Designing an antibody Fv against a Roadblock/LAMTOR2 domain protein

A phenylalanine at the end of a short helical turn, right beside an aspartate, was the most distinctive residue of this site on the Roadblock/LAMTOR2 domain-containing protein from Simonsiella muelleri.

Target sequence: MSRFPKAIDILSQIQELEGAIIFNFSTKEILGKITREIDLTAVVDILSTTVKHHQNLICELELLDMIEQTLITSNSYYHITYIVPQFDNVAVHAVVSRYTMLPYTIKMLEDAVYSMR

Starting Fv: VH: DVQLQESGPSLVKPSQTLSLTCSVTGDSDSYDPRSWIRKFPGNRLEYMGFVYSEESSYYNPSLKSRISITRDTSKNQYYLDLNSVTTEDTATYYCANLQLVYWGQGTLVTVSA VL: DIVLTQSPATLSVTPGNSVSLSCRASQSVLNYLHWYQQKSHESPRLLIKYAFQRESGIPSRFSGSGSGTDFTLSINSVETEDFGMYFCQQTEEEPRTFGGGTKLEIK

Structure prediction before any mutation:
Amino acid sequence: MSRFPKAIDILSQIQELEGAIIFNFSTKEILGKITREIDLTAVVDILSTTVKHHQNLICELELLDMIEQTLITSNSYYHITYIVPQFDNVAVHAVVSRYTMLPYTIKMLEDAVYSMR
Amino acid sequence: DVQLQESGPSLVKPSQTLSLTCSVTGDSDSYDPRSWIRKFPGNRLEYMGFVYSEESSYYNPSLKSRISITRDTSKNQYYLDLNSVTTEDTATYYCANLQLVYWGQGTLVTVSA
Amino acid sequence: DIVLTQSPATLSVTPGNSVSLSCRASQSVLNYLHWYQQKSHESPRLLIKYAFQRESGIPSRFSGSGSGTDFTLSINSVETEDFGMYFCQQTEEEPRTFGGGTKLEIK
């Protein structure tokens, strides 16, 4: 059962979504997920380390800033992570097909993040 | 605004279970995790743990299996149970949200024979 | 567990002067370092989150700096209501931990 049913509903409307996970990157707890062709459960540790490494880059550059979002483009997929600012140490990660309309997908991810209460 | 209020006994005997309640007003729909913190004599603070939901919590390893933090969303309350207390558990106990923006007033619990 | 060492343990200052309080972590906490004030008979009050972000309602004379292992809380032109205990806290790694505190007192 997802902690954030509205966010899961919004994410599920992304036709090209292959998988999504809402997780705490400090405790590694899974707070919600969608598994279609890709199950992200096994990679929550890697995703958590990745979020912290990106924040460390910002810290090492002395930018006085916080990570909000990353986009990794691979041959077949977009891998998108959003930090959920209203909750401590929470992020959403989504894997979508390269055939998605990226601006629409990003809008849907933002909507899902800001629906979390 | 959110207000938190601790309640429970002020005196507990060694080996018993310390049980406290945090009542929350002004935030009945929040998914915000709920925390317990204690302050020992001498100004040392210890983060005890938090609860997301009835099934999801985190506990400080220093408290091992002695601690339980639970919540009842229908009553907008959450609870601390600390088993097998000793005099070293004498402290002021605070409830708070995870980000420690909202704190209760604190309740002193003395563990004494 | 990440140990946070605050120094000095006690800092005496005449109102109007400026002070800096130190917090050092036993390993990097990135910028997941927060500062709290606690006056006698009150609950702690969040001042600065994520090393540099002042919480809503906190006077601009409070500022935070640092990242990694070395952090500073600065109070420019200390006012009489600023005396009390100051604690740092890290949330990078569980269990979350607090420093031992710095007592700011009138000189």
């Amino acid at each position: 059962m997802s902690r954030f049913p509205k966010a899961i509903d919004i994410l599920s409307q992304i036709q090209e979504l292959e998988g999504a996970i809402i997780f705490n990157f400090s405790t590694k707890e899974i707070l919600g997920k969608i598994t279609r062709e890709i199950d992200l459960t096994a990679v929550v540790d890697i995703l958590s380390t990745t979020v912290k490494h990106h924040q460390n880059l910002i810290c090492e550059l002395e930018l006085l800033d916080m990570i909000e979002q990353t986009l990794i483009t691979s041959n077949s997929y977009y891998h998108i992570t959003y930090i959920v600012p209203q909750f401590d140490n929470v992020a959403v990660h989504a894997v979508v097909s390269r055939y998605t309309m990226l601006p629409y997908t990003i809008k849907m991810l933002e909507d899902a993040v800001y629906s979390m209460r | 605004d959110v207000q938190l209020q601790e309640s429970g006994p002020s005196l507990v005997k060694p080996s018993q279970t310390l049980s406290l309640t945090c009542s929350v007003t002004g935030d009945s729909d929040s998914y915000d995790p709920r925390s317990w913190i204690r302050k020992f004599p001498g100004n040392r603070l210890e983060y005890m743990g938090f609860v997301y939901s009835e099934e999801s919590s985190y506990y400080n390893p220093s408290l091992k299996s002695r601690i339980s933090i639970t919540r009842d969303t229908s009553k907008n309350q959450y609870y601390l149970d600390l088993n097998s207390v000793t005099t070293e558990d004498t402290a002021t106990y605070y409830c708070a949200n995870l980000q420690l923006v909202y704190w209760g007033q604190g309740t002193l619990v003395t563990v004494s024979a | 567990d990440i140990v946070l060492t605050q120094s000095p343990a006690t800092l005496s200052v005449t109102p109007g002067n400026s002070v800096s309080l130190s917090c050092r972590a036993s390993q990097s906490v990135l910028n997941y370092l927060h500062w709290y004030q606690q006056k006698s008979h009150e609950s702690p009050r969040l001042l600065i989150k994520y090393a540099f972000q002042r919480e809503s309602g906190i006077p601009s004379r409070f500022s935070g700096s640092g990242s990694g292992t070395d952090f500073t809380l600065s109070i420019n032109s200390v006012e009489t209501e600023d005396f009390g205990m100051y604690f740092c806290q890290q949330t990078e790694e569980e269990p979350r931990t607090f420093g031992g505190g710095t007592k700011l007192e009138i000189k």

All structures were computed, and each binding change reflects how a prediction model judged the variant's interface, not a measurement. Numbering runs sequentially along each chain, with binder residues marked heavy or light. Each step modified the template, meaning the best design up to that point.

Step 1. The replacement was heavy Y52W, and the predicted hold on the target was looser. This enlarged an aromatic ring in CDR-H2 and removed its hydroxyl. Neither version could be placed reliably on the target, so no contact explained the loss.

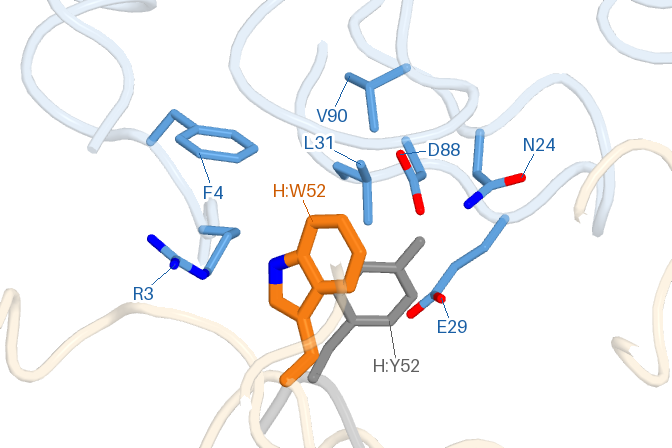
Heavy Y52W, with the old side chain gray, the new one orange, and target residues including Phe4 and Leu31 blue. The close-ups each come from a single predicted structure, whose polar contacts are dashed; the text follows the consensus of the predictions, so the two can differ.

Step 2. For heavy L98Y, predicted affinity fell relative to the template. A branched aliphatic side chain in CDR-H3 became a bulkier, more polar ring, but the docking was too uncertain to show what either touched.

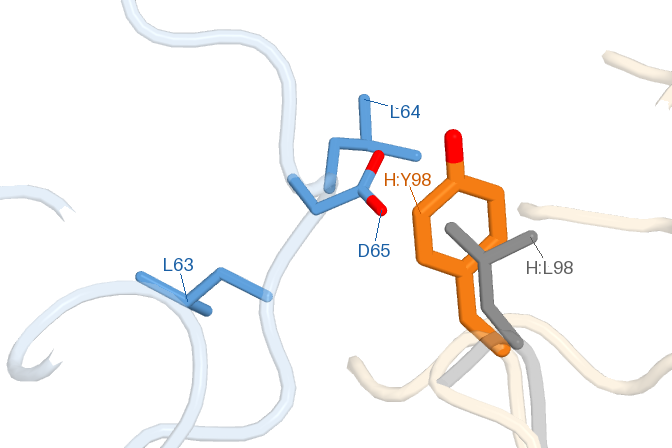
Heavy L98Y near target Leu63, Leu64 and Asp65, with the old binder laid onto the new pose.

Step 3. The call for heavy Y52K with light L30Q and Q53L was that modelled binding went down. CDR-H2 traded a ring for a charge, CDR-L1 became more polar and CDR-L2 greasier. The three effects could not be separated, and no dependable pose emerged.

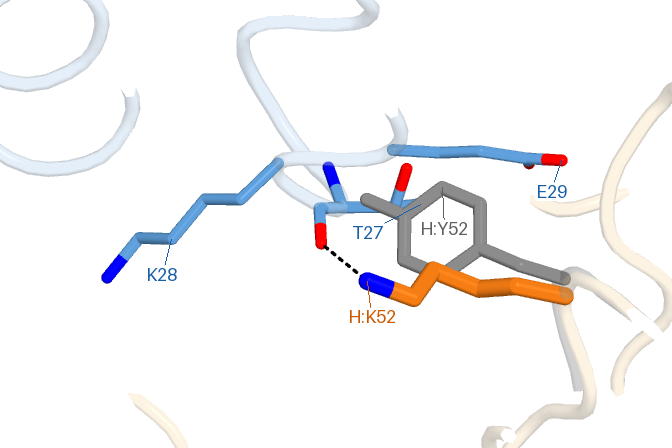
Heavy Y52K near target Thr27, Lys28 and Glu29, with the old binder laid onto the new pose.

Step 4. The outcome of light L30A was a predicted loss of binding. Trimming this CDR-L1 leucine to a methyl group removed hydrophobic surface, though the unsettled poses left its role unknown.

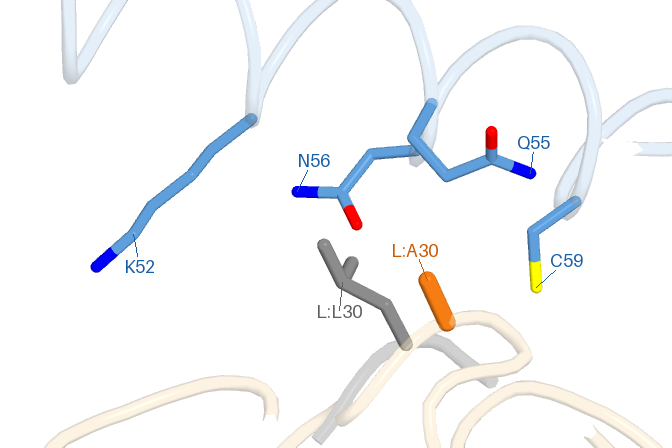
Light L30A with target Lys52, Gln55, Asn56 and Cys59.

Step 5. Light F52Y modified the binder, and its expected affinity fell. The only addition was a hydroxyl on a CDR-L2 ring, and the models were too uncertain to say why it hurt.

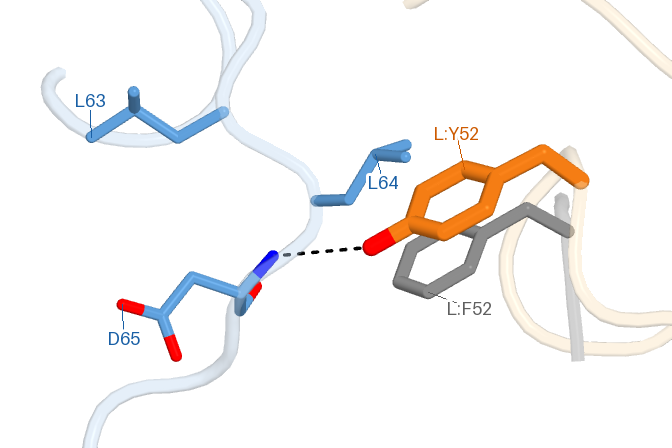
Light F52Y with target Leu63, Leu64 and Asp65.

Step 6. The replacement was light E93Y, and the computed hold was looser. CDR-L3 gave up a negative charge for an aromatic ring, again without a trustworthy pose to interpret. The starting Fv remained the template.

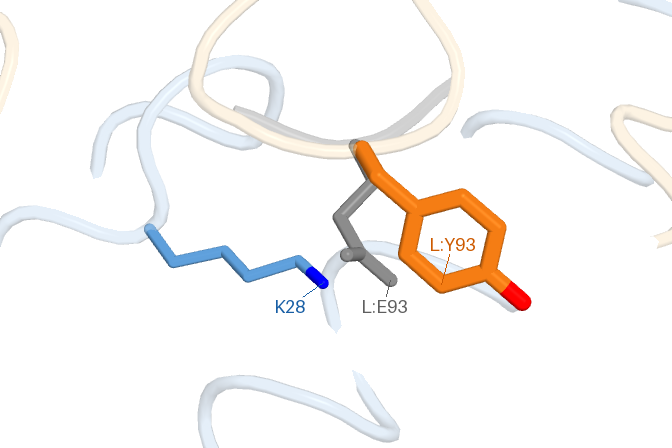
Light E93Y near target Lys28, with the old binder laid onto the new pose.

Step 7. For light Q53K, predicted affinity rose sharply, and this variant became the template. The Fv now had a well-defined pose, yet the new CDR-L2 lysine made no consistent target contact. Its positive charge may have suited a site containing target Asp65 and Asp88, but direct contacts did not explain the gain.

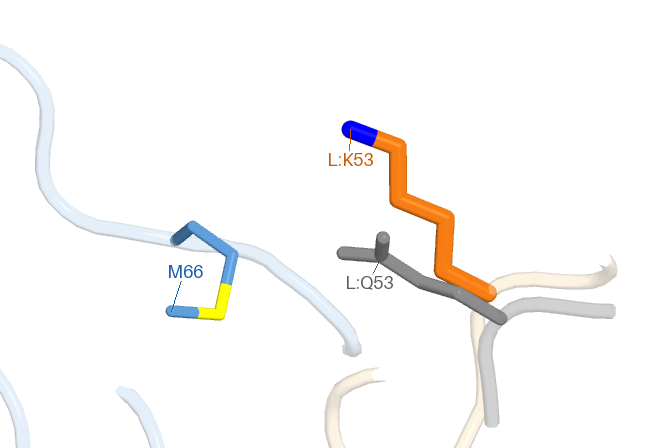
Light Q53K with target Met66.

Step 8. The call for heavy S56Y was that modelled binding stayed flat, leaving the template unchanged. The CDR-H2 serine had hydrogen bonded to target Glu29, whereas tyrosine lay against target Arg3, Phe4, Leu31 and Phe87. CDR-L1 gained contacts too, but others disappeared, including the salt bridge from light Lys49 to target Asp88. The gains and losses plausibly cancelled.

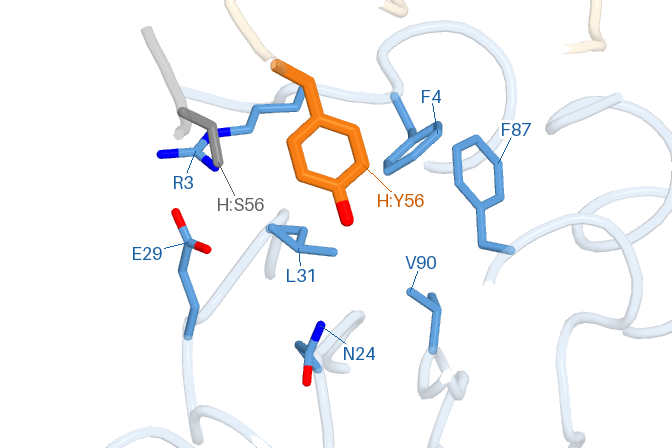
Heavy S56Y with target Arg3, Phe4, Glu29, Leu31 and Phe87.

Step 9. The outcome of heavy Y58D was a large loss of predicted binding. This CDR-H2 tyrosine had only grazed target Thr27, yet with aspartate the pose became unreliable. Repulsion from target Glu29 or lost support for the loop could have been responsible.

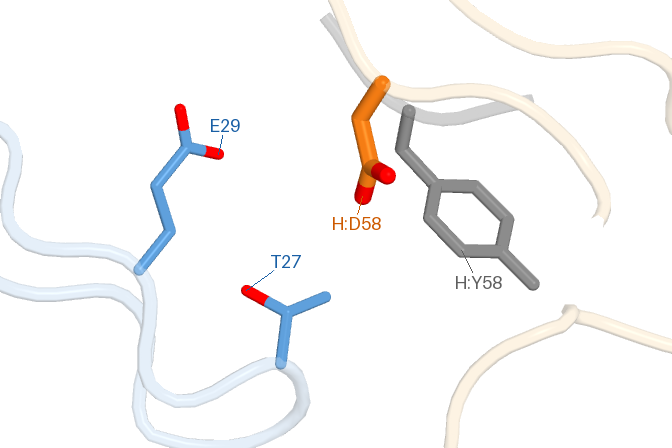
Heavy Y58D with target Thr27 and Glu29.

Step 10. Heavy D29A, light Y32L and light E94P went in together, and expected affinity fell steeply. Heavy Asp29 in CDR-H1 had formed a salt bridge with target Arg117, light Tyr32 in CDR-L1 had rested on target Gln55, and light Glu94 in CDR-L3 on target Thr27. The variant no longer docked convincingly, whether through the lost charges, the missing ring or proline's constraint on the backbone.

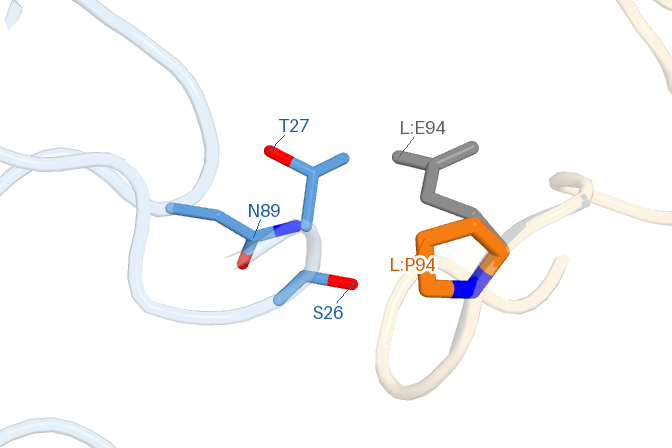
Light E94P near target Ser26, Thr27 and Asn89, with the variant laid onto the earlier pose.

Step 11. The replacements were heavy R34K with light N31Q and K49P, and the predicted hold was much looser. Heavy Arg34 in CDR-H1 had just brushed target Arg117, while light Asn31 in CDR-L1 had hydrogen bonded to target Gln55 and touched Cys59. Framework light Lys49 had paired with target Asp88. Proline cannot make that salt bridge and may have distorted the framework, but the loss of a clear pose could not be pinned on one replacement.

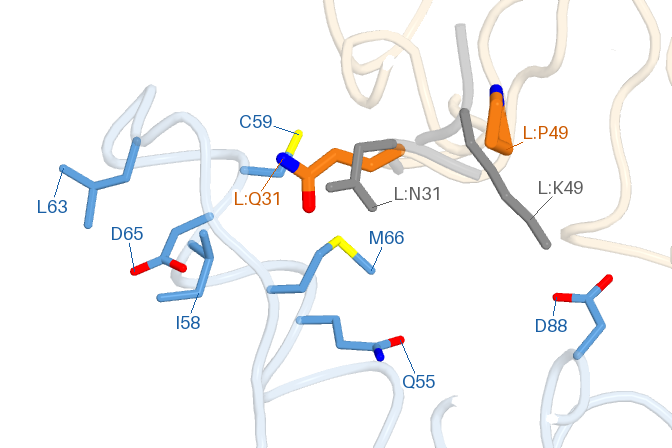
Light N31Q and K49P with target residues including Gln55, Cys59 and Asp88.

Step 12. For heavy Y31D and S56Y with light N31Y, predicted affinity rose, and all three entered the template. Light Tyr31 kept the asparagine's contacts with target Gln55 and Cys59, and its longer reach added packing on Met66 and a hydrogen bond to the Ile67 backbone. Next door, light Tyr32 gained hydrogen bonds to target Gln55 and the Asp88 backbone. Heavy Asp31 in CDR-H1 lightly touched target Arg117, where tyrosine had lacked a regular partner. Heavy Tyr56 again traded the bond to target Glu29 for the patch around Phe4 and Phe87. That replacement had been neutral alone, so the gain probably needed at least one of the others.

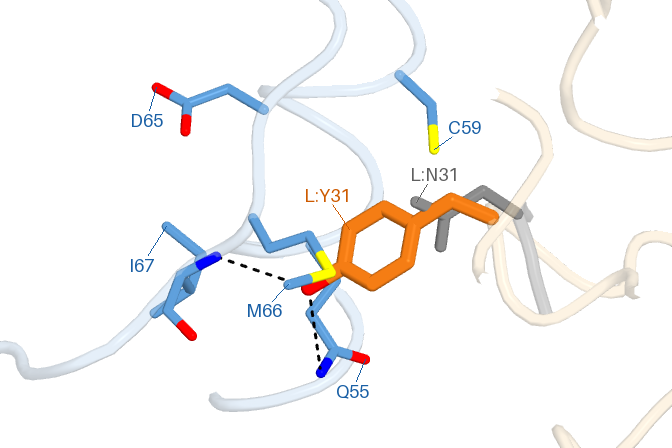
Light N31Y with target Gln55, Cys59, Asp65, Met66 and Ile67.

Step 13. The call for light E92L was that modelled binding went up greatly, making this the template. The CDR-L3 glutamate had formed a salt bridge with target Lys52 and a backbone hydrogen bond to Ser26. Leucine instead settled against target Phe25, with its backbone bonded to Asn89. Light Glu93 took over both former partners, and heavy Phe50 met target Phe87. The loop apparently gained a hydrophobic contact while keeping a charge pair.

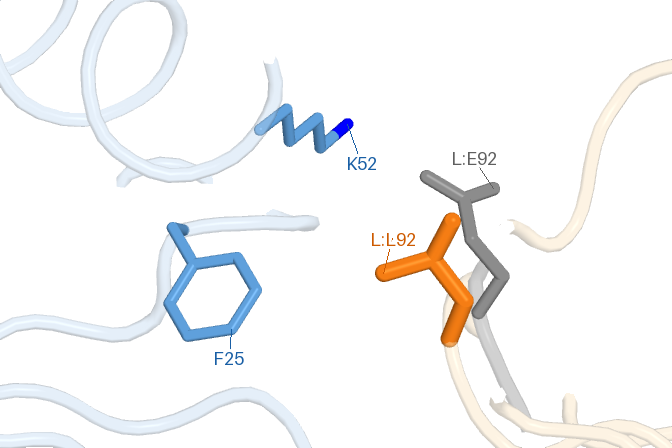
Light E92L with target Phe25 and Lys52.

Step 14. The outcome of heavy Q99Y was a loss of predicted binding. Both CDR-H3 residues hydrogen bonded to the backbone of target Pro85 and Gln86 and lay against Gln86. Elsewhere, heavy Tyr52 gained bonds to the backbone of target Met116 and Arg117, while light Arg96 lost its bond to the backbone of target Phe87. The larger ring may have shifted the fit around that phenylalanine.

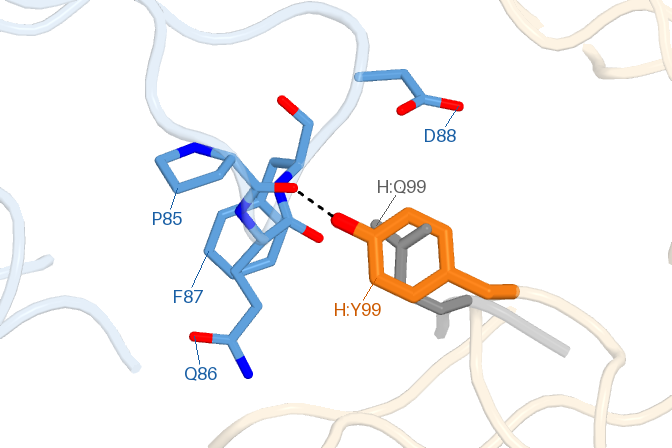
Heavy Q99Y with target Pro85, Gln86, Phe87 and Asp88.

Step 15. Light Y31D modified the binder, and its expected affinity dropped heavily. The tyrosine had spanned target Gln55, Cys59, Met66 and Ile67, and without it no credible pose remained. Aspartate was probably too short to cover that patch and, unlike the original asparagine, brought a negative charge near target Asp65.

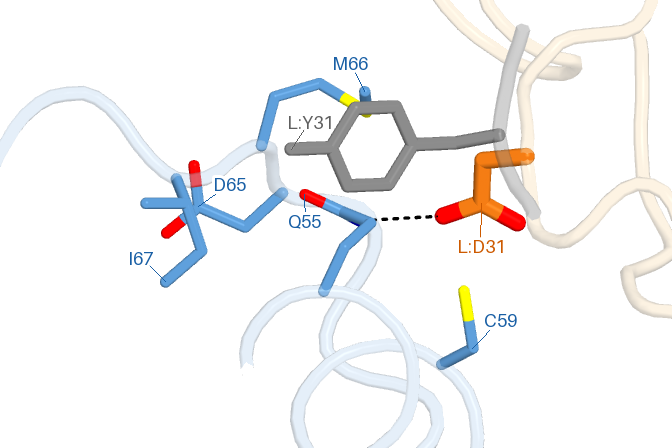
Light Y31D with target Gln55, Cys59, Asp65, Met66 and Ile67.

Step 16. The replacements were heavy Y52F and L98I with light L92P, and the computed hold was far looser. Heavy Phe52 still touched target Phe4 and Phe87, and heavy Ile98 still touched Phe87. Light Pro92 lacked the contact with target Phe25, and its backbone bond moved from Asn89 to Ser26. Heavy Phe50 also left target Phe87, and light Tyr31 lost its bond to target Gln55. Proline was the likeliest cause, though it was never tested alone.

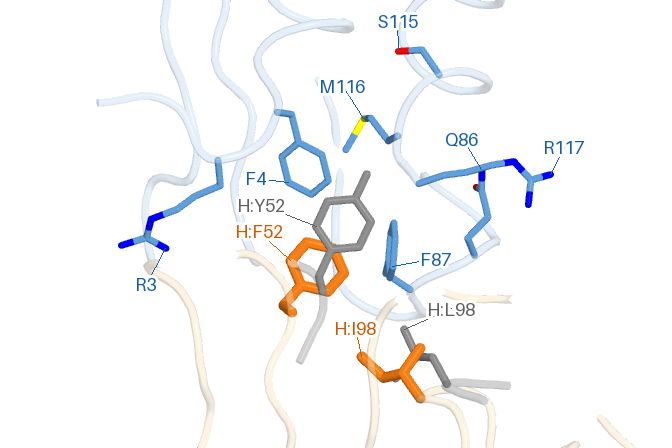
Heavy Y52F and L98I with target residues including Phe4, Gln86 and Phe87.

The best design came from step 13, with far stronger predicted binding than the start. It carried heavy Y31D and S56Y, plus light N31Y, Q53K and E92L.

Final Fv: VH: DVQLQESGPSLVKPSQTLSLTCSVTGDSDSDDPRSWIRKFPGNRLEYMGFVYSEEYSYYNPSLKSRISITRDTSKNQYYLDLNSVTTEDTATYYCANLQLVYWGQGTLVTVSA VL: DIVLTQSPATLSVTPGNSVSLSCRASQSVLYYLHWYQQKSHESPRLLIKYAFKRESGIPSRFSGSGSGTDFTLSINSVETEDFGMYFCQQTLEEPRTFGGGTKLEIK

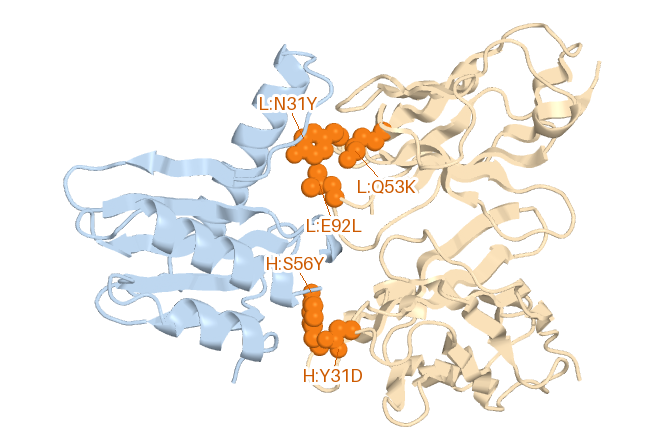
The final complex, with the target pale blue, the binder pale orange and the side chains that differ from the start as orange spheres.

The predictions favored a binder that surrounded target Phe87 with hydrophobic side chains, here heavy Pro33, Phe50, Tyr52, Tyr56 and Leu98, while heavy Gln99 and light Arg96 hydrogen bonded to that stretch of backbone. Target Asp88 took polar partners: a salt bridge from light Lys49 and hydrogen bonds from light Tyr50 and Thr91.

On the light chain, they also favored tyrosine at 31 to reach from target Gln55 to Ile67, leucine at 92 against target Phe25, and an acid at 93 for target Lys52. Lysine at light 53 was strongly preferred, although its eventual contact with target Met66 did not explain why.

The clearest things to avoid, by these predictions, were aspartate in place of light Tyr31 or heavy Tyr58, and bulkier rings at heavy 52, 98 or 99. Prolines in the light chain's contact regions also looked risky, though each arrived with other replacements.